# Side-chain swaps in an antibody Fv against UPF0125 protein Q7A_2179

The target is the bacterial UPF0125 protein Q7A_2179: MEHVNSELITVEVAYALPDEQVILSLEVPDKTSVEQAIKRSGILERYPQINLETDKVGIFGKICKLNATLSPKDRIEIYRPLIADPKESRRQKAEMEKKNKTAEAASD

The starting Fv, with its heavy chain (HC) and light chain (LC) each numbered sequentially, is: VH: QVQLVQSGAEVKKPGASVKVSCKAFGYISTDDGQHWVRQAPGQGLEWVGWINPDSGLTNYAQKFQGRVTMTRDTSISTAYMELSRLRSDDTAVYYCARLDNGRGAFDIWGQGTMVTVSS VL: DIQMTQSPSSVSASVGDRVTIACRASESIGYFLNWYQQRPGKAPQLLIYAASHLESGVPSRFSGSGSGTDFTLTINSLQPEDFATYYCQQALSLPFTFGGGTKLEIK

Folding the sequences together gives this model.
């Protein structure tokens, strides 16, 4: 039985920044996973702050798993964490300051 | 309809530097990457590095870190690769290549620039 | 870094033959494997992208298959212009890496 070429689908990978939204368009084989498309897109090299272990991703506003498969015209959205709770913001700032002090002491 | 045209061949002594240019003719999307790949005589292809044409961000293969600098001048659609502290094993043809982001492949290559490093 | 191993390193074949070239990645790269053809004295040319999709203008005697770590380029009914060196390349992540090449020579 001869091998039939996989169909290519067009998908997008989007990342929202405070002043802009970056959208990368790519052609991938059907059934490509969300994670594979993100990696292939080059967006992780363009924005090294993205961490797929902690940052949430979604398709059309619905959170999804990295192993989810894609359909034609899907837009993968990589979300930045939101800081909307003043108490949580204070706690995050305090933890960051603690890590910075520890890092400075360790580098001595 | 994109074409990449590179600067001419160079002969250098060990310890010198070389700067190769790659001028683009035709449209190049801001999503496409500008890469450099080299090939020593009789050998395979080796990725040297990349420059993001929009941001100017670079990424270099580890073996070239500290010796290679990639830049671009968007006003004349030209990318540059400079390699310093040349050694005889840097003798190679240096290619610039466009990565088409849509297909994820090097679809346009420059003609290559031979750099010969000899005493 | 993802290492790409290509075999054989050379093959001698006749016009009309079928040739198969193998490429193996050191870790899964999904379908993101490209093939390039390089004629002597010339720059590489894109042949196949996404493991199995022919670049525009590439003859149908070329085909690619595979996924994950194991990939194959097949040339059916070799023509005189097919005697060249072939390279695979993983296209998943930087640094991009190439196989060592397969030189296809006329017998």
């Amino acid at each position: 039985m001869e091998h039939v070429n996989s169909e290519l689908i067009t998908v997008e990978v989007a990342y929202a920044l405070p002043d802009e939204q970056v959208i990368l368009s790519l052609e991938v084989p059907d059934k490509t996973s969300v994670e594979q498309a993100i990696k292939r897109s080059g967006i992780l090299e363009r924005y090294p702050q993205i961490n797929l272990e902690t940052d949430k991703v979604g398709i059309f506003g619905k959170i999804c798993k990295l192993n989810a498969t894609l359909s034609p015209k899907d837009r993968i959205e990589i979300y930045r964490p939101l800081i909307a709770d003043p108490k949580e913001s204070r706690r995050q700032k305090a933890e960051m300051e603690k890590k910075n002090k520890t890092a400075e002491a360790a580098s001595d | 309809q994109v074409q990449l045209v590179q600067s001419g061949a160079e002969v250098k002594k060990p310890g010198a530097s070389v700067k190769v240019s790659c001028k683009a003719f035709g449209y190049i999307s801001t999503d496409d990457g500008q890469h450099w790949v080299r090939q020593a005589p009789g050998q395979g292809l080796e990725w040297v590095g990349w420059i993001n044409p929009d941001s100017g961000l670079t990424n270099y293969a580890q073996k070239f870190q500290g010796r290679v600098t990639m830049t671009r001048d968007t006003s004349i659609s030209t990318a540059y690769m400079e390699l310093s502290r040349l050694r005889s094993d840097d003798t190679a043809v240096y290619y610039c290549a466009r990565l088409d982001n849509g297909r994820g492949a090097f679809d346009i290559w420059g003609q290559g620039t031979m750099v010969t490093v000899s005493s | 870094d993802i290492q790409m191993t290509q075999s054989p390193s050379s093959v001698s074949a006749s016009v009309g033959d079928r040739v198969t070239i193998a490429c193996r990645a050191s870790e899964s790269i999904g379908y993101f494997l490209n093939w390039y053809q390089q004629r002597p004295g010339k720059a590489p040319q894109l042949l196949i992208y996404a493991a199995s999709h022919l670049e525009s203008g590439v003859p149908s005697r070329f085909s690619g298959s595979g996924s994950g770590t194991d990939f194959t380029l097949t040339i059916n009914s070799l023509q005189p212009e097919d005697f060249a060196t072939y390279y695979c390349q993983q296209a998943l992540s930087l640094p991009f890496t190439f196989g060592g090449g397969t030189k296809l020579e006329i017998k």

Everything said here about structures and binding comes from computational predictions, not from measurements.

## CDR-L1 and CDR-H3

What happens when LC Y31F takes the hydroxyl off a tyrosine in CDR-L1? The design ranks higher. The tyrosine rests against target P29, and the phenylalanine keeps that contact while also reaching target K31. A plain nonpolar ring probably suits the proline and the hydrocarbon stem of the lysine better. This variant becomes the parent sequence, on which the next swap is made.

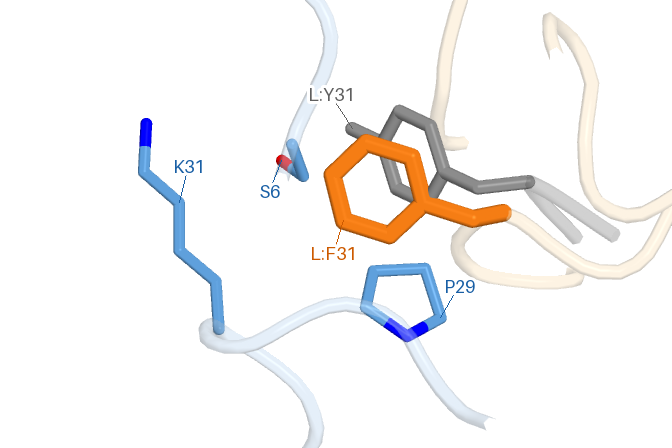
LC Y31F near target S6, P29 and K31, with the old side chain in gray, the new one in orange and target residues in blue. In every panel, a dashed line is a polar contact in that particular model; only those that persist from model to model count as bonds in the text.

How does a charge reversal in CDR-H3, HC R103D, fare? It ranks far lower than the parent sequence. The arginine only grazes target E27 and R40, yet with aspartate the Fv cannot be placed reliably on the target. Such light contacts do not explain so large a loss. The arginine stays.

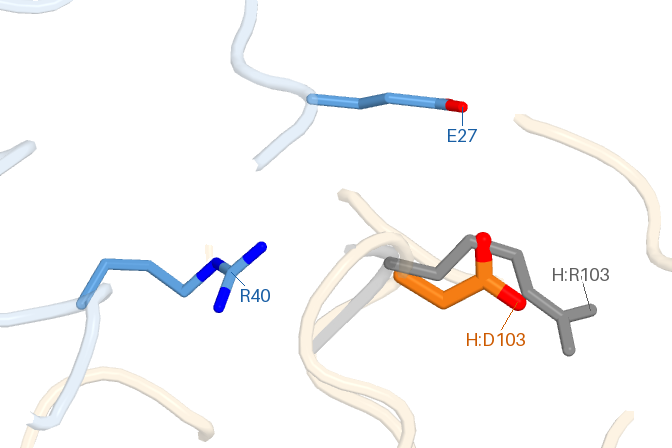
HC R103D laid onto the parent's pose, with target E27 and R40.

What does LC F32K do in CDR-L1? It is expected to reduce affinity sharply, and it is dropped. The phenylalanine nestles among target V28, P29, T32, Q36 and R40, whereas the lysine variant yields no trustworthy model of the complex. A flexible, charged chain is probably a poor substitute for a broad ring spanning strand, loop and helix.

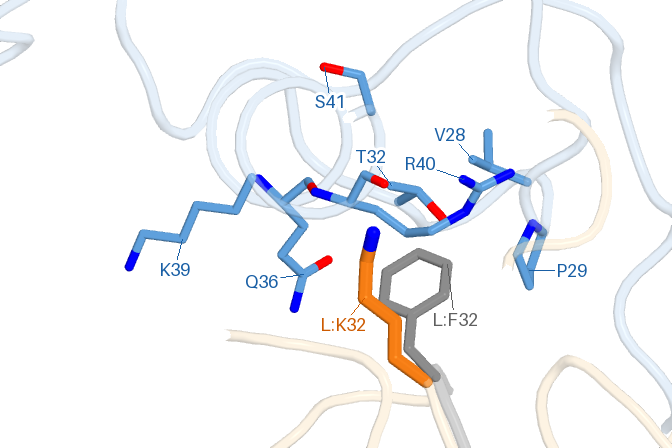
LC F32K laid onto the parent's pose, among target V28, P29, T32, Q36, K39, R40 and S41.

And the opposite charge at the same place, LC F32D? This also ranks far lower. Aspartate could in principle pair with target R40, but no dependable binding arrangement emerges. Since both charges fare badly, the likely cause is the loss of the ring and its packing, and the parent sequence keeps LC F32.

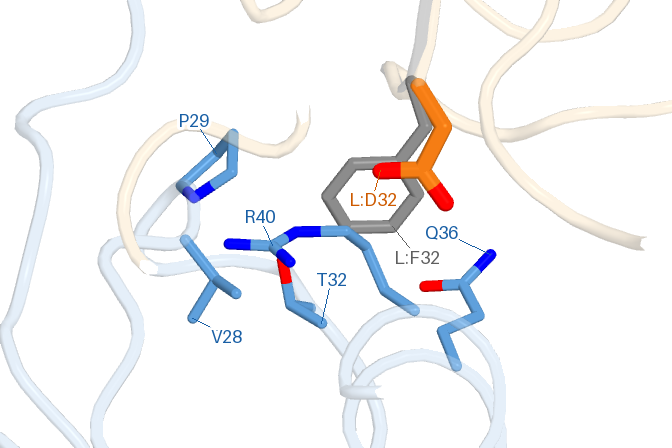
LC F32D overlaid on the parent's pose, with target V28, P29, T32, Q36 and R40.

## The rings of CDR-L2 and CDR-L1

Does CDR-L2 prefer an aliphatic side chain, as in LC H53I? No, the swap is expected to reduce affinity greatly and is set aside. In the parent sequence the histidine lies against target L8. Isoleucine might seem a natural partner for a leucine, but the variant has no convincing placement. The flat shape or polar nitrogens of histidine may matter more than hydrophobicity.

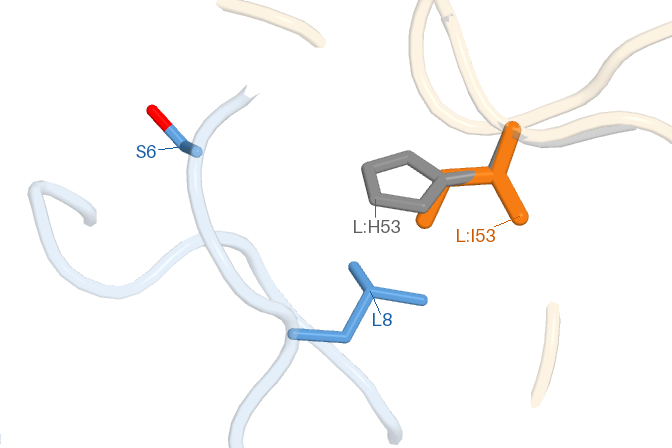
LC H53I laid onto the parent's pose, beside target S6 and L8.

How does isoleucine do in CDR-L1, as LC F32I? The variant ranks far lower. Of the patch that phenylalanine covers, isoleucine touches only target R40, and the Fv shifts on the target. HC N52 now meets target R46, while LC S52 loses a hydrogen bond to target N5. Together with the charged swaps, this suggests that being nonpolar is not enough and that the position needs the breadth of the ring, which is retained.

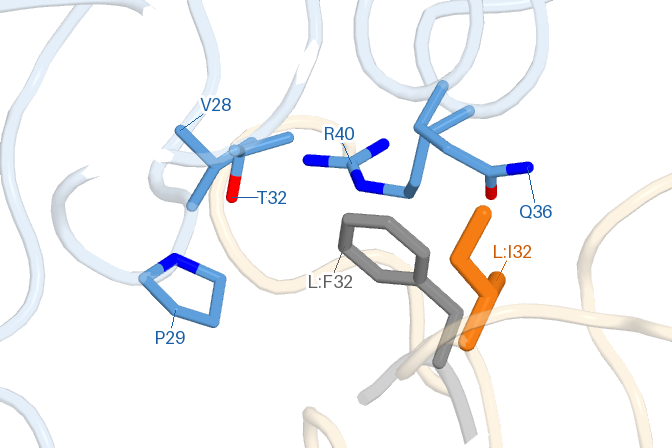
LC F32I with target V28, P29, T32, Q36 and R40.

## CDR-H3 and the light-chain rim

What comes of putting a large aromatic group in CDR-H3 with HC R103W? A large reduction in affinity is expected, so the parent sequence stands. Arginine's glancing contacts with target E27 and R40 give way to a complex too uncertain to interpret. Extra surface apparently cannot replace whatever arginine supplies.

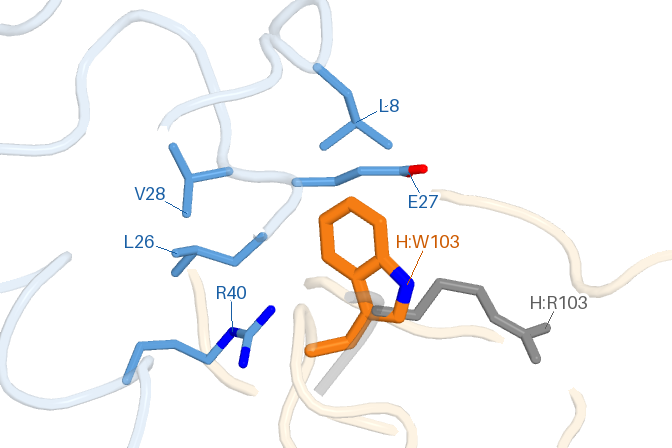
HC R103W overlaid on the parent's pose, with target L8, L26, E27, V28 and R40.

What if LC G30H gives a CDR-L1 glycine a side chain? The design ranks lower. Glycine just brushes target Q36, while histidine packs against target T32 and hydrogen-bonds to it. Elsewhere, however, LC L92 loses its contact with target K39. The local gain may come at the cost of the neighboring loop's fit, and the swap is not kept.

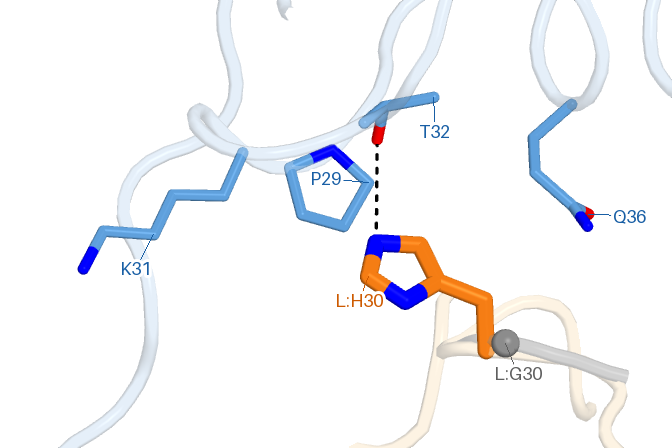
LC G30H near target P29, K31, T32 and Q36.

Would a flexible, unbranched side chain suit CDR-L2, as in LC H53M? This round's variant ranks far lower and is discarded. Histidine leans on target L8, but with methionine no reliable complex is predicted. Both a branched and an unbranched hydrophobic residue have now fallen short, which strengthens the inference that the polar ring itself is useful.

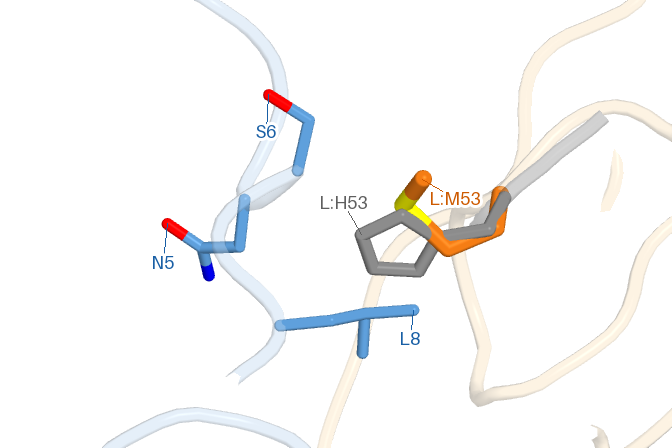
LC H53M beside target N5, S6 and L8.

## Along CDR-H3

What is the effect of HC R103K, which preserves the positive charge? It is expected to reduce affinity substantially. Lysine still skims target R40 but no longer reaches target E27, and a new hydrogen bond from HC N101 to the backbone of target S25 does not compensate. Charge alone therefore seems insufficient. Arginine's length and flat guanidinium group may help organize the loop, although the target contacts do not establish this. HC R103 remains.

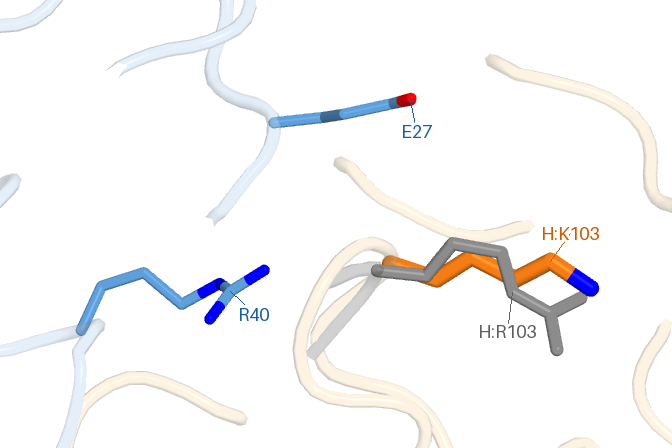
HC R103K with target E27 and R40.

How does the loop respond to one added methyl group, HC G104A? The design ranks far lower, and glycine is kept. The glycine has only a marginal contact with target R40, and the alanine variant cannot be positioned with confidence. That contact explains little, but the loop may need a backbone shape or a close approach that only glycine allows.

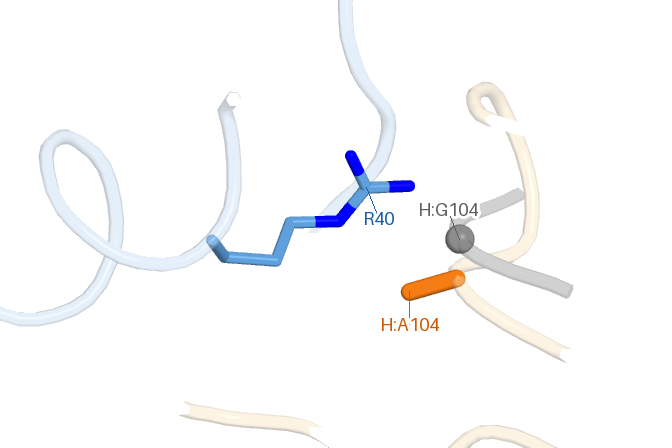
HC G104A next to target R40.

What about the same change two residues earlier, HC G102A? This swap is expected to enhance affinity, and it joins LC Y31F in the parent sequence. Like glycine, alanine uses its backbone to hydrogen-bond with the backbone of target E27 and with target R40. The gains appear nearby: HC N101 forms a hydrogen bond to the backbone of target S41, and LC L92 packs against target R40. Replacing the flexible glycine plausibly steadies the loop in a shape that fits the target.

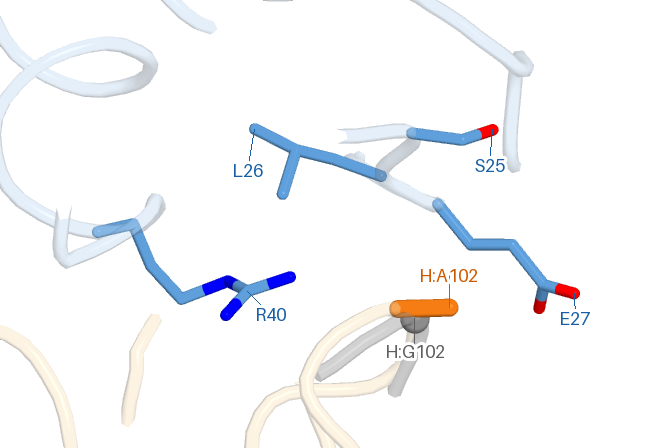
HC G102A with target S25, L26, E27 and R40.

Does enlarging that side chain with HC A102L change the picture? The variant ranks about level with the parent sequence. Leucine preserves the backbone hydrogen bonds to target E27 and R40 and adds packing along target S25, L26 and E27, with no predicted benefit. This position seems to work mainly through its backbone, which either residue could steady. Alanine is carried forward.

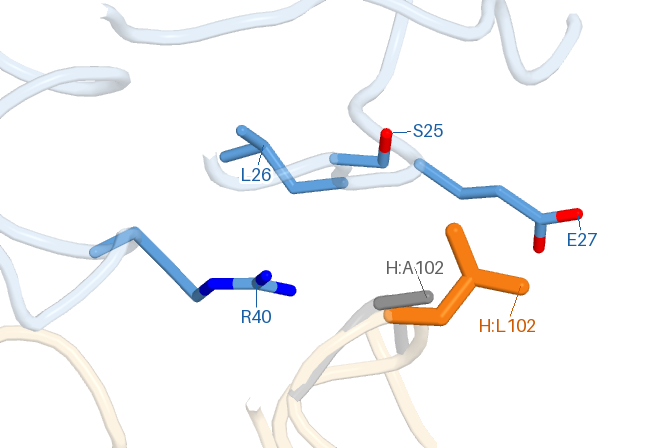
HC A102L alongside target S25, L26, E27 and R40.

How does HC N101H, one polar residue for another, turn out? It ranks lower and is not adopted. The residue's backbone still hydrogen-bonds to target R40, and the new ring touches target L24, L26 and S41. However, asparagine's hydrogen bond to the backbone of target S41 disappears. A well-placed polar bond appears to be worth more here than added packing.

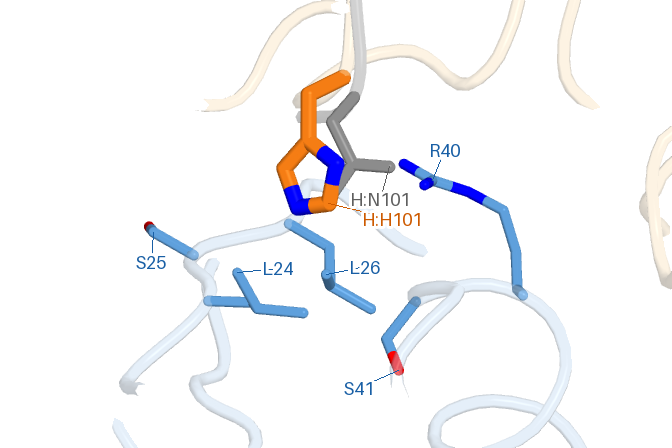
HC N101H among target L24, S25, L26, R40 and S41.

## CDR-L3 and CDR-H3 at the target helix

What follows when LC L92W brings tryptophan into CDR-L3? Affinity is expected to be greatly reduced. Leucine lies against target K39 and R40, probably using the nonpolar stems of these charged residues, while the tryptophan variant gives no credible docked structure. The rigid indole may be too bulky for the space, and leucine stays.

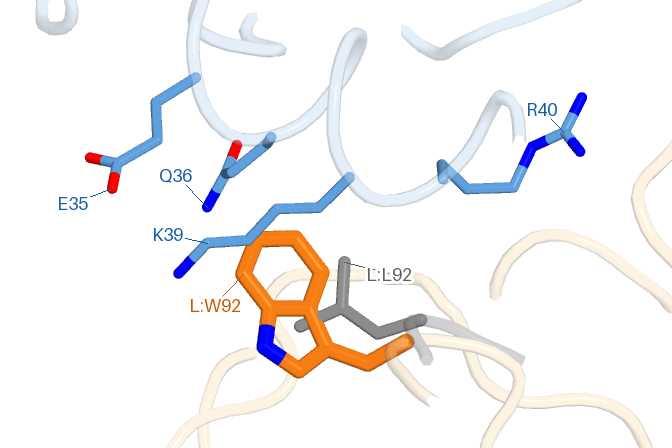
LC L92W laid onto the parent's pose, with target E35, Q36, K39 and R40.

Where does HC N101A, which trims the CDR-H3 asparagine to a methyl group, land? It ranks lower than the parent sequence, which is left unchanged. Alanine keeps the backbone hydrogen bond to target R40 but has no amide to offer the backbone of target S41. Histidine and alanine differ greatly in size yet lose the same bond, making it the likely reason that asparagine is preferred.

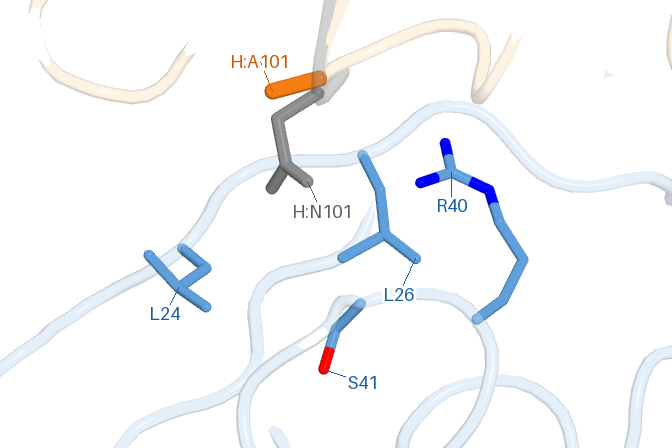
HC N101A with target L24, L26, R40 and S41.

How does a smaller aliphatic residue, LC L92V, do in CDR-L3? It ranks far lower and is rejected. Valine scarcely reaches target K39 and R40, where leucine packs. HC W50 picks up a contact with target E45, but LC F31 parts from target K31 and LC A50 from target P29. With both a larger and a smaller residue doing poorly, leucine's length and shape seem matched to this gap.

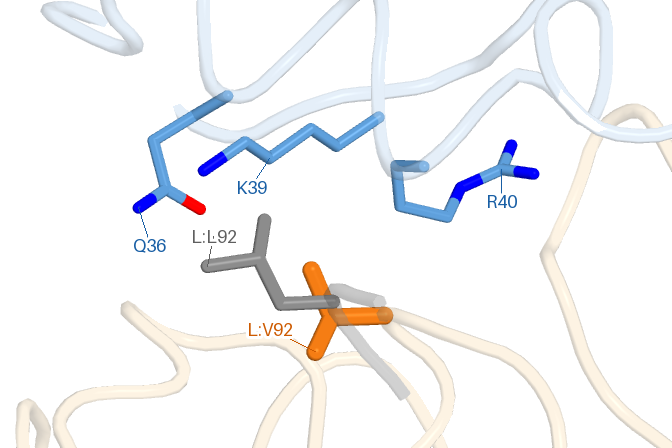
LC L92V beside target Q36, K39 and R40.

## The whole interface

The best design overall carries LC Y31F and HC G102A: VH: QVQLVQSGAEVKKPGASVKVSCKAFGYISTDDGQHWVRQAPGQGLEWVGWINPDSGLTNYAQKFQGRVTMTRDTSISTAYMELSRLRSDDTAVYYCARLDNARGAFDIWGQGTMVTVSS VL: DIQMTQSPSSVSASVGDRVTIACRASESIGFFLNWYQQRPGKAPQLLIYAASHLESGVPSRFSGSGSGTDFTLTINSLQPEDFATYYCQQALSLPFTFGGGTKLEIK

It ranks far higher than the starting design, and its interface is predicted with moderate confidence.

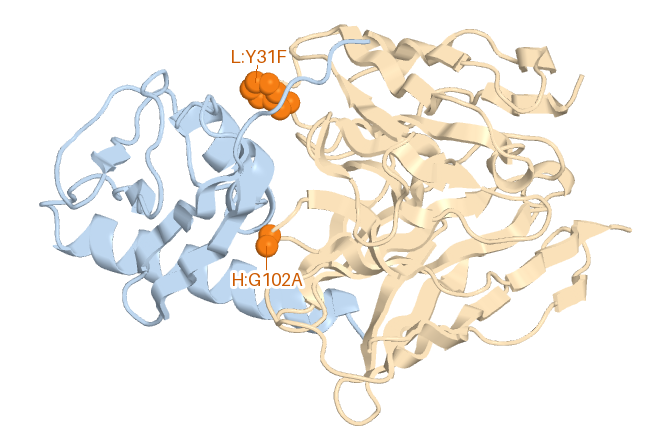
The whole final complex, with the target in pale blue, the binder in pale orange and the side chains that differ from the start as orange spheres.

What, then, does this target want from a binder? The predictions favor several loops converging on target R40. From the light chain, they favor a phenylalanine at LC 32 to cover target V28, P29, T32, Q36 and R40, and a leucine at LC 92 against target K39 and R40. Phenylalanine is preferred to tyrosine at LC 31, beside target P29 and K31. Histidine is favored at LC 53, where in the best design it rests on target S6 and L8 and hydrogen-bonds to the backbone of that serine.

In CDR-H3, the predictions favor hydrogen bonds over added bulk. That means asparagine at HC 101 to reach the backbone of target S41, and alanine at HC 102, where the binder's backbone pairs with that of target E27 and leucine does about as well. Arginine at HC 103 and glycine at HC 104 are strongly favored despite hardly touching the target.

The modelled interface is completed by HC D31 on target L24, HC L57 on target R46, LC Y49 on target L8, LC A50 on target P29 and LC L94 on target E45, although no round tests their preferences.

The predictions argue against replacing the ring at LC 32 with a charged or aliphatic residue, making LC 53 aliphatic, resizing LC 92 or putting histidine at LC 30. They also disfavor giving up the HC 101 hydrogen bond for extra packing, and even conservative swaps at HC 103 and HC 104.